# Mutations at the interface of a minibinder and ATP synthase subunit epsilon

The target was the epsilon subunit of F0F1 ATP synthase from Alphaproteobacteria.

Target sequence: MSGFTLHLQSGGQVENLENVTSFSAADASGSFGLKAGHERFMTVLESGLARYRQSAGRWRYLALSGGILYFIDNELFLCTHRYVRSENYQEVTAAISEILAEEEETRKDLKTSISRMEQEMARRLWDLQRERV

Starting minibinder sequence: SSLYWDLEAAASSGDPAAVRVLAALEAIERMGLRADIALNLVDFVKDYVSRDRPDFVDILDRFAERIRREEEEAR

Computed backbone of the complex, before any changes:
């Protein structure tokens, strides 16, 4: 009732995170959040920052290199090319910078899809975390 | 390519389901996933659209068949 399971998958790694109470990330339309009991929902994630919270715990962060997200039957499935999960915010922000830099270099499709909004959100969250020790 | 045309045409006309499905298929291709993971994602997309756009299920089945054929060729 109070939470759901987050199933994280990349090409070489699978993690199942239980008792997640809140998840937030961004797609092409902007930022969104999911909580237990959310209706069925599928979207393509922008590369950048995602975050989740387990029970009454601290926010924890993910650096994502794209991904597809599907919420169904109170379970959240997230499959991504690459992710970094860490309690160390600096490690996550470094991974985000690396992912975004790699995507900028490989711009064959002329669509530089790196969202300035996602970069701004990562900066704002980083500033908030440093202020709130 | 005929698979892509149907979805692209609907997406260009502003169909929200077509936009999401097209984006998902492009993401699956871009990520270069192992075939079993890619097929599982196609199943998620099929489940997502089956209520509102069951006509997209056939397109998604053909996309999955392409993934299976490519896996068999790569061994």
């Amino acid at each position: 009732m109070s939470g759901f399971t987050l199933h994280l998958q990349s090409g070489g790694q699978v993690e199942n995170l239980e008792n997640v109470t809140s998840f937030s990330a961004a797609d092409a339309s902007g930022s969104f959040g999911l909580k237990a009991g959310h209706e069925r929902f599928m979207t393509v994630l922008e590369s950048g920052l995602a975050r989740y919270r387990q029970s009454a715990g601290r926010w924890r962060y993910l650096a994502l290199s794209g991904g597809i997200l599907y919420f169904i039957d109170n379970e959240l499935f997230l499959c991504t090319h690459r992710y970094v999960r860490s309690e160390n915010y600096q490690e996550v922000t470094a991974a985000i910078s690396e992912i975004l830099a790699e995507e900028e270099e490989t711009r064959k499709d002329l669509k530089t899809s790196i969202s300035r909004m996602e970069q701004e959100m990562a900066r704002r969250l980083w500033d908030l975390q440093r202020e709130r020790v | 390519s005929s698979l892509y045309w149907d979805l692209e045409a609907a997406a260009s006309s502003g169909d929200p389901a077509a936009v999401r499905v097209l984006a998902a298929l492009e993401a699956i291709e871009r990520m270069g996933l192992r075939a079993d993971i890619a097929l599982n994602l196609v199943d998620f997309v099929k489940d997502y659209v089956s209520r509102d756009r069951p006509d997209f299920v056939d397109i998604l089945d053909r996309f999955a068949e392409r993934i299976r054929r490519e896996e068999e060729e790569a061994r």

All structures and binding outcomes described here were predicted by computation, and none was measured experimentally.

## Binder position 31 and the face of helix 3

When M31L was introduced into the starting design, which served as the template, predicted binding declined. M31, on binder helix 2, had rested against target I68, T80 and H81. The mutant could not be placed reliably, so its contacts were unknown. In this binding orientation, the shorter, branched leucine may have fitted less well than flexible methionine.

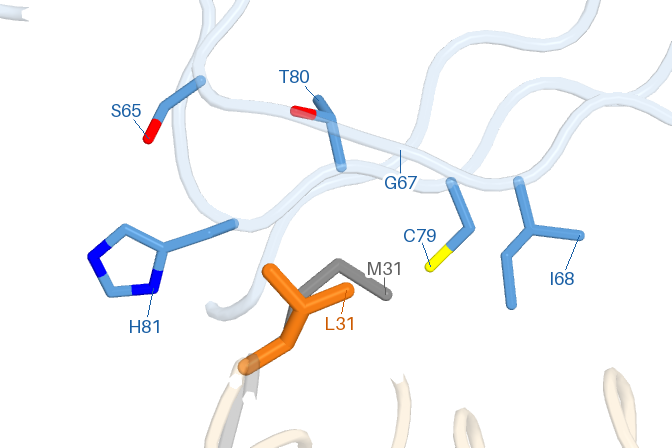
M31L beside target I68, T80 and H81, with the old side chain in gray, the new one in orange and target residues in blue. Each close-up shows one of several predicted models, with close polar atoms joined by dashes; the description keeps to bonds found in a majority of the models.

Introducing Y48F/D52E into helix 3 of the template lowered its predicted affinity. Binder Y48 had contacted target F41, M42 and Y70 and formed a backbone hydrogen bond with target R40, whereas D52 had no stable partner. The mutations removed a hydroxyl and lengthened an acidic side chain, but with no dependable model of the complex, neither could be blamed individually.

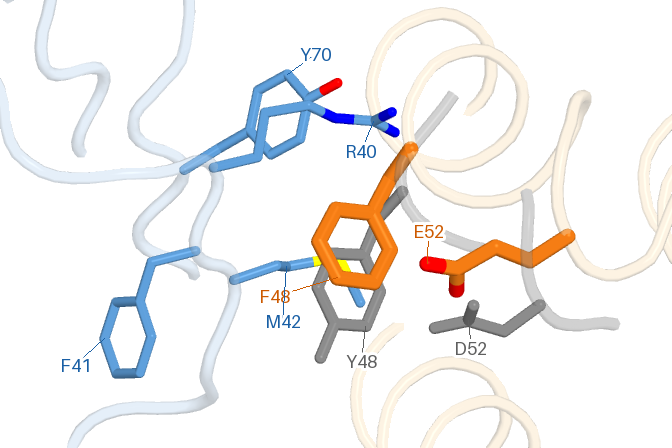
Y48F/D52E with target R40, F41, M42 and Y70.

The N40T/Y48F mutant was predicted to keep roughly the affinity of the template, which remained in place. Binder position 40 made no lasting contact with either side chain. Despite a shift in orientation, F48 preserved the contacts of tyrosine and also lay against target R40. The hydroxyl thus appeared dispensable, casting suspicion on D52E in the preceding pair, although that mutation was never tested alone.

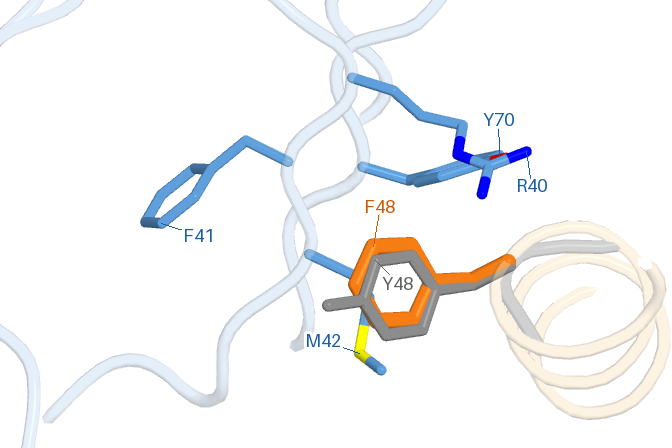
Y48F with target R40, F41, M42 and Y70.

When L41E was introduced, modelled binding fell sharply. Binder L41, on helix 3, had been seated against target I68 and C79, and the mutant had no well-defined binding mode. Burying a carboxylate against these nonpolar side chains would probably cost its hydration without providing a compensating partner.

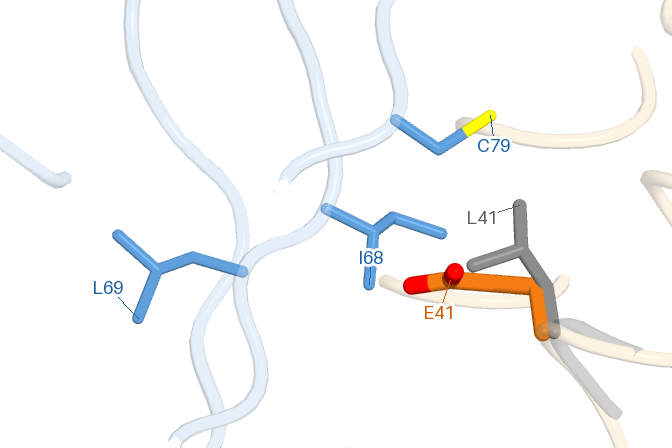
L41E with target I68, L69 and C79.

Introducing N40T alone left predicted affinity about the same, and the template was retained. Neither asparagine nor threonine at this helix 3 position engaged the target consistently, which plausibly explained the tolerance.

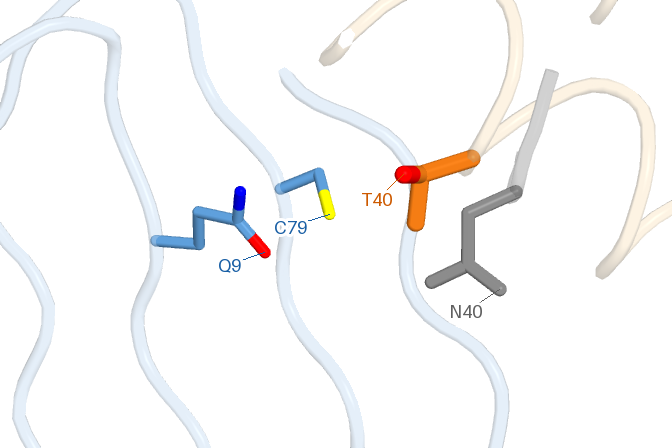
N40T with target Q9 and C79.

The W5S mutant was likewise expected to match the template and was not carried forward. Position 5, on binder helix 1, had no persistent target contact before or after mutation, so the large indole ring apparently contributed little to the interface.

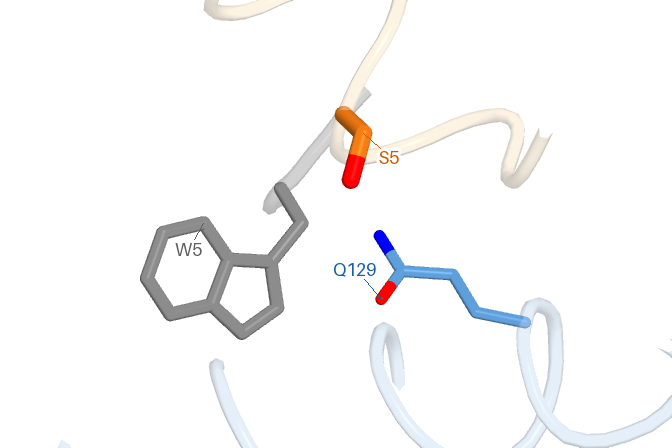
W5S with target Q129.

When F44Y/Y48W was introduced, predicted binding weakened. On helix 3, F44 had lain against target Y70 and F77, while Y48 covered target F41, M42 and Y70. The mutant's position on the target was uncertain. An added hydroxyl and a larger ring may have crowded this patch, but their effects could not be separated.

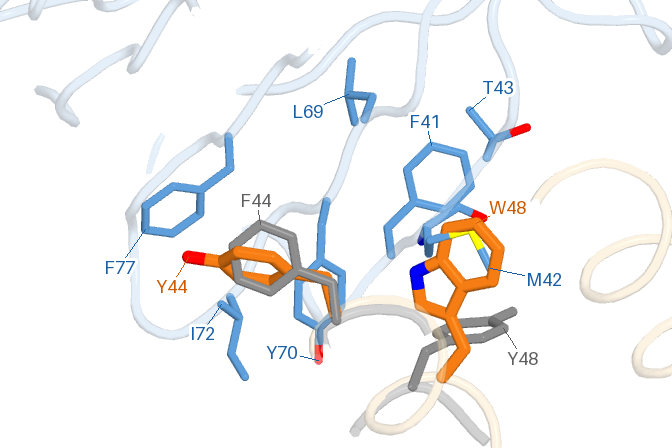
F44Y/Y48W with target F41, M42, Y70 and F77.

## The surfaces around target R40 and R124

Introducing D47G/Y48L raised predicted affinity, and this mutant became the template. Binder D47 had hydrogen-bonded to target Y70 and, through a backbone bond, to target R40; G47 only grazed R40. L48 kept the contact with target M42 but lost the other interactions of tyrosine. These local losses did not explain the gain. The binder adopted a different orientation, however, suggesting that smaller side chains on helix 3 allowed a better overall fit. Neither mutation could be credited alone.

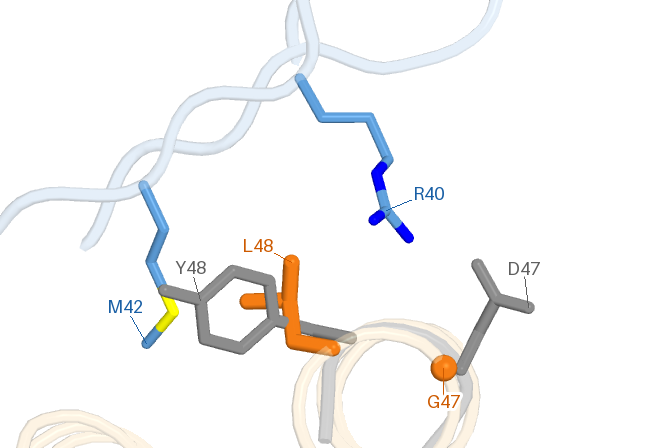
D47G/Y48L with target R40 and M42.

The E29D mutant was predicted to lose much of the new template's affinity. In the new orientation, E29 on binder helix 2 formed a salt bridge with target R124. Aspartate keeps the charge but is one methylene shorter and less favorable in helices. Either difference might have mattered, as the mutant yielded no trustworthy complex.

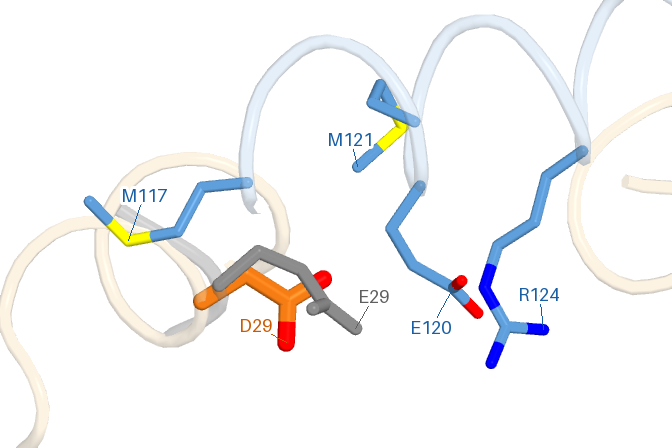
E29D with target M121 and R124.

When G47Q was introduced, computed binding dropped steeply, and the binder could no longer be positioned with confidence. Binder G47 had made only light contact with target R40. Since aspartate had been accommodated in the earlier orientation, the inference was that the new one left little room for a side chain here.

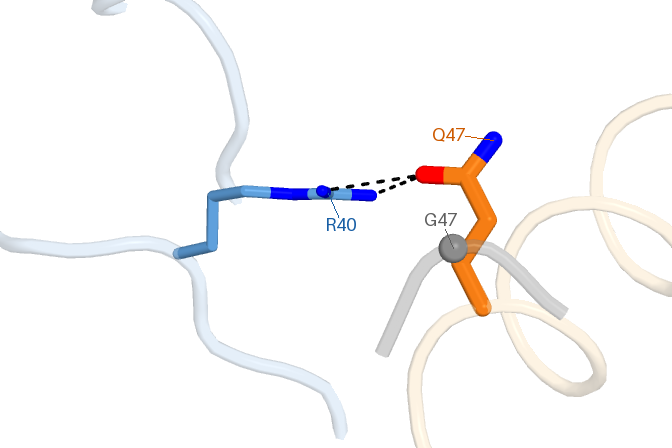
G47Q with target R40.

Introducing F44L greatly lowered predicted affinity. In the template, binder F44 now sat against target M42, Y70 and I72. The mutant's contacts could not be established, but leucine, though hydrophobic, probably could not cover this patch as the broad, flat phenyl ring did.

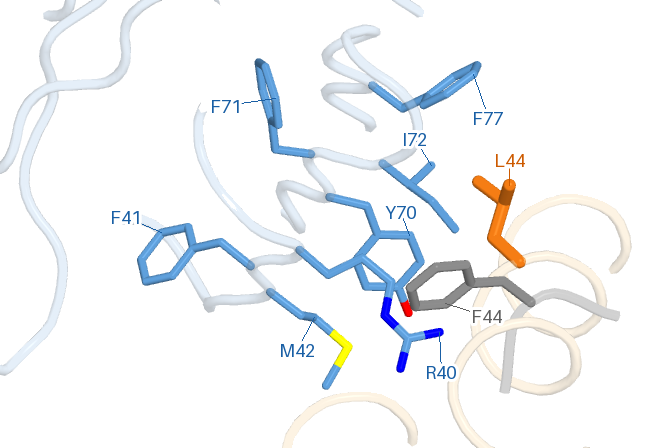
F44L with target M42, Y70 and I72.

The R66K mutant was predicted to bind less well than the template. R66, on binder helix 4, lay near the similarly charged target R124, whereas K66 had no regular target contact and the binder shifted. Escaping that repulsion should have helped, so the contacts did not account for the decline.

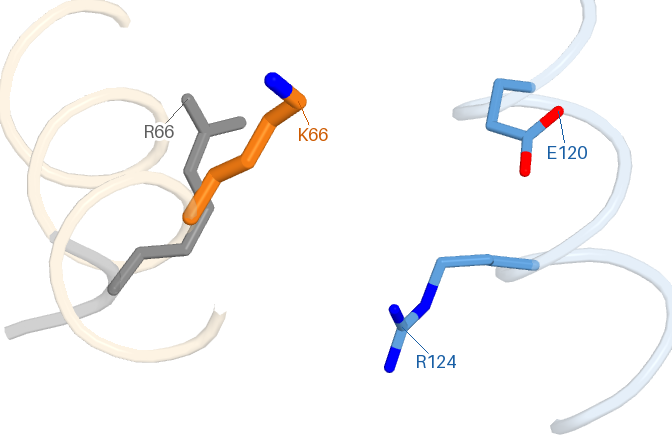
R66K with target E120 and R124.

When L48I was introduced, predicted binding deteriorated markedly, leaving no reliable binding mode. Binder L48 had rested on target M42. Isoleucine has the same size but branches next to the backbone, unlike the leucine, tyrosine and phenylalanine accommodated here in one orientation or the other. That shape may have suited the helix or the contact poorly.

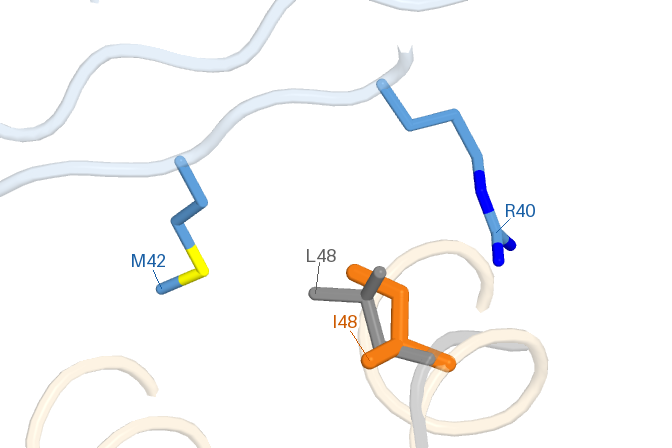
L48I with target R40 and M42.

## Contacts along the target's strands

Introducing M31L into the D47G/Y48L template greatly raised predicted affinity, and the triple mutant became the template. Binder L31 touched target G67, T80 and H81, just as methionine had. The binder shifted, so that its F44 gained contact with target R40 while its V45 left target M42. The same mutation had been unfavorable in the starting design, where position 31 contacted target I68 rather than G67. Leucine may therefore have fitted only after reorientation, beside a residue with no side chain.

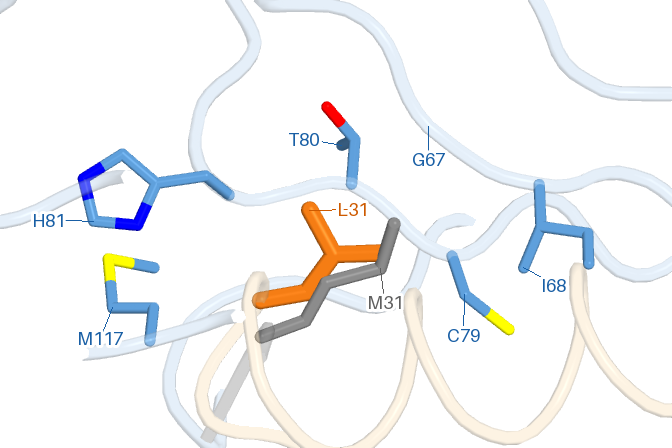
M31L with target G67, T80 and H81.

The N40T mutant of this template was predicted to lose substantial affinity and could not be placed securely. The mutation had been neutral when binder position 40 had no partner, but N40 now brushed target Y70. A β-branched residue may have been harder to accommodate there, although so slight a contact hardly explained the size of the loss.

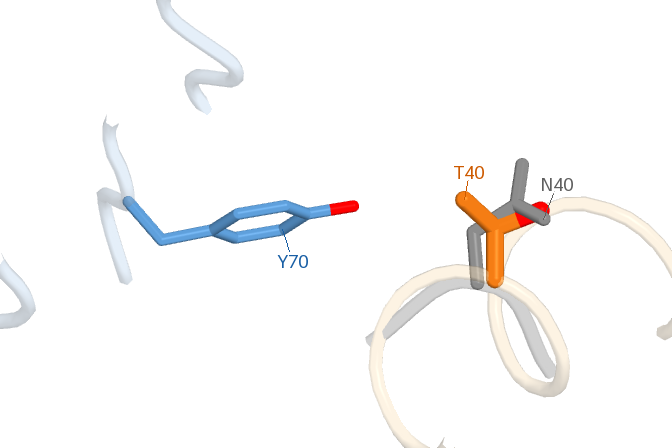
N40T with target Y70.

When A23I was introduced, modelled binding declined severely. A23, on binder helix 2, had lightly touched target M42, V44 and I68. Isoleucine matched their hydrophobic character, but the mutant produced no convincing complex, suggesting that the gap was too narrow for it.

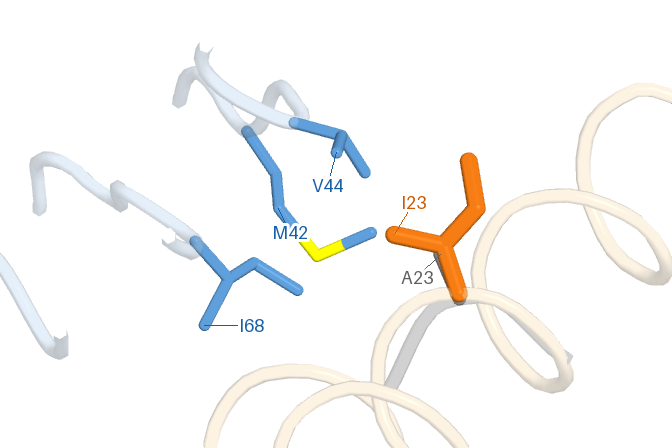
A23I with target M42, V44 and I68.

Introducing I37V/N40T also lowered predicted affinity sharply and left the binding mode unresolved. On helix 3, I37 had leaned against target Q9, and N40 had skimmed target Y70. Valine might have shortened the first contact, but N40T alone had already caused a large loss, so the effect of I37V remained unknown.

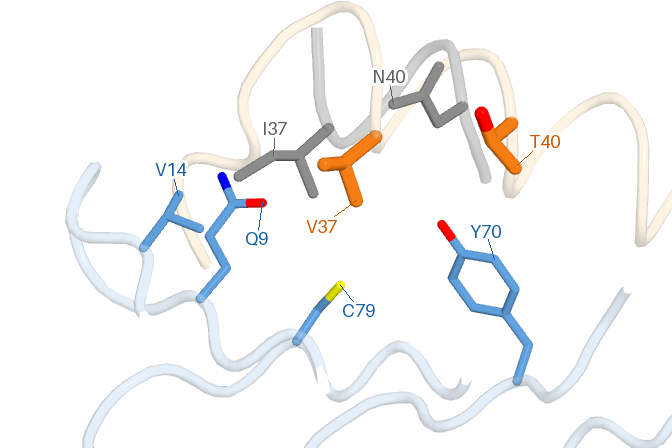
I37V/N40T with target Q9 and Y70.

## The interface as a whole

The best design was the M31L/D47G/Y48L mutant, which had a confidently modelled interface and was predicted to bind far better than the starting design.

Final minibinder sequence: SSLYWDLEAAASSGDPAAVRVLAALEAIERLGLRADIALNLVDFVKGLVSRDRPDFVDILDRFAERIRREEEEAR

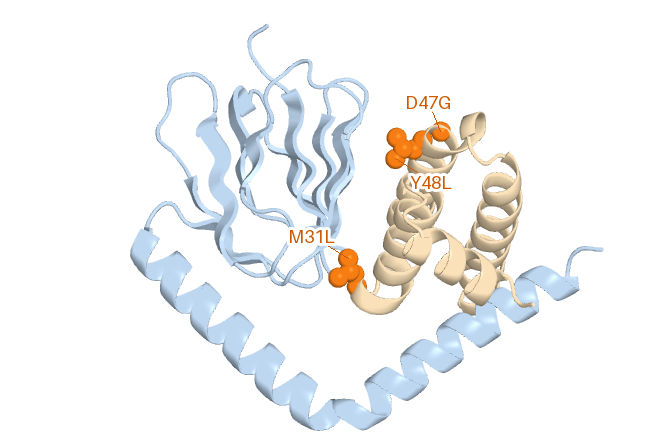
The final complex, with the target in pale blue, the binder in pale orange and the side chains that differ from the start as orange spheres.

The predictions favored a largely hydrophobic binder face fitted closely to the target's strands. It was carried by leucine at position 31 against target G67, T80 and H81, leucine at 41 against target I68 and Y70, and phenylalanine at 44 against target R40, M42, Y70 and I72. Glycine at 47 and leucine at 48 met target R40, the former through a backbone hydrogen bond. Binder R20, A27, L33 and I37 completed the surface at target M42, I68, C79 and Q9, respectively, although their individual contributions were not isolated.

The predictions also favored retaining binder E29, N40 and R66. They argued against added bulk at 23 or 47, an acidic residue at 41, a smaller aliphatic residue at 44 and β-branching at 40 or 48. Most of these preferences were tied to a particular orientation: once the binder had moved, M31L turned from harmful to beneficial in the models, and N40T from neutral to harmful.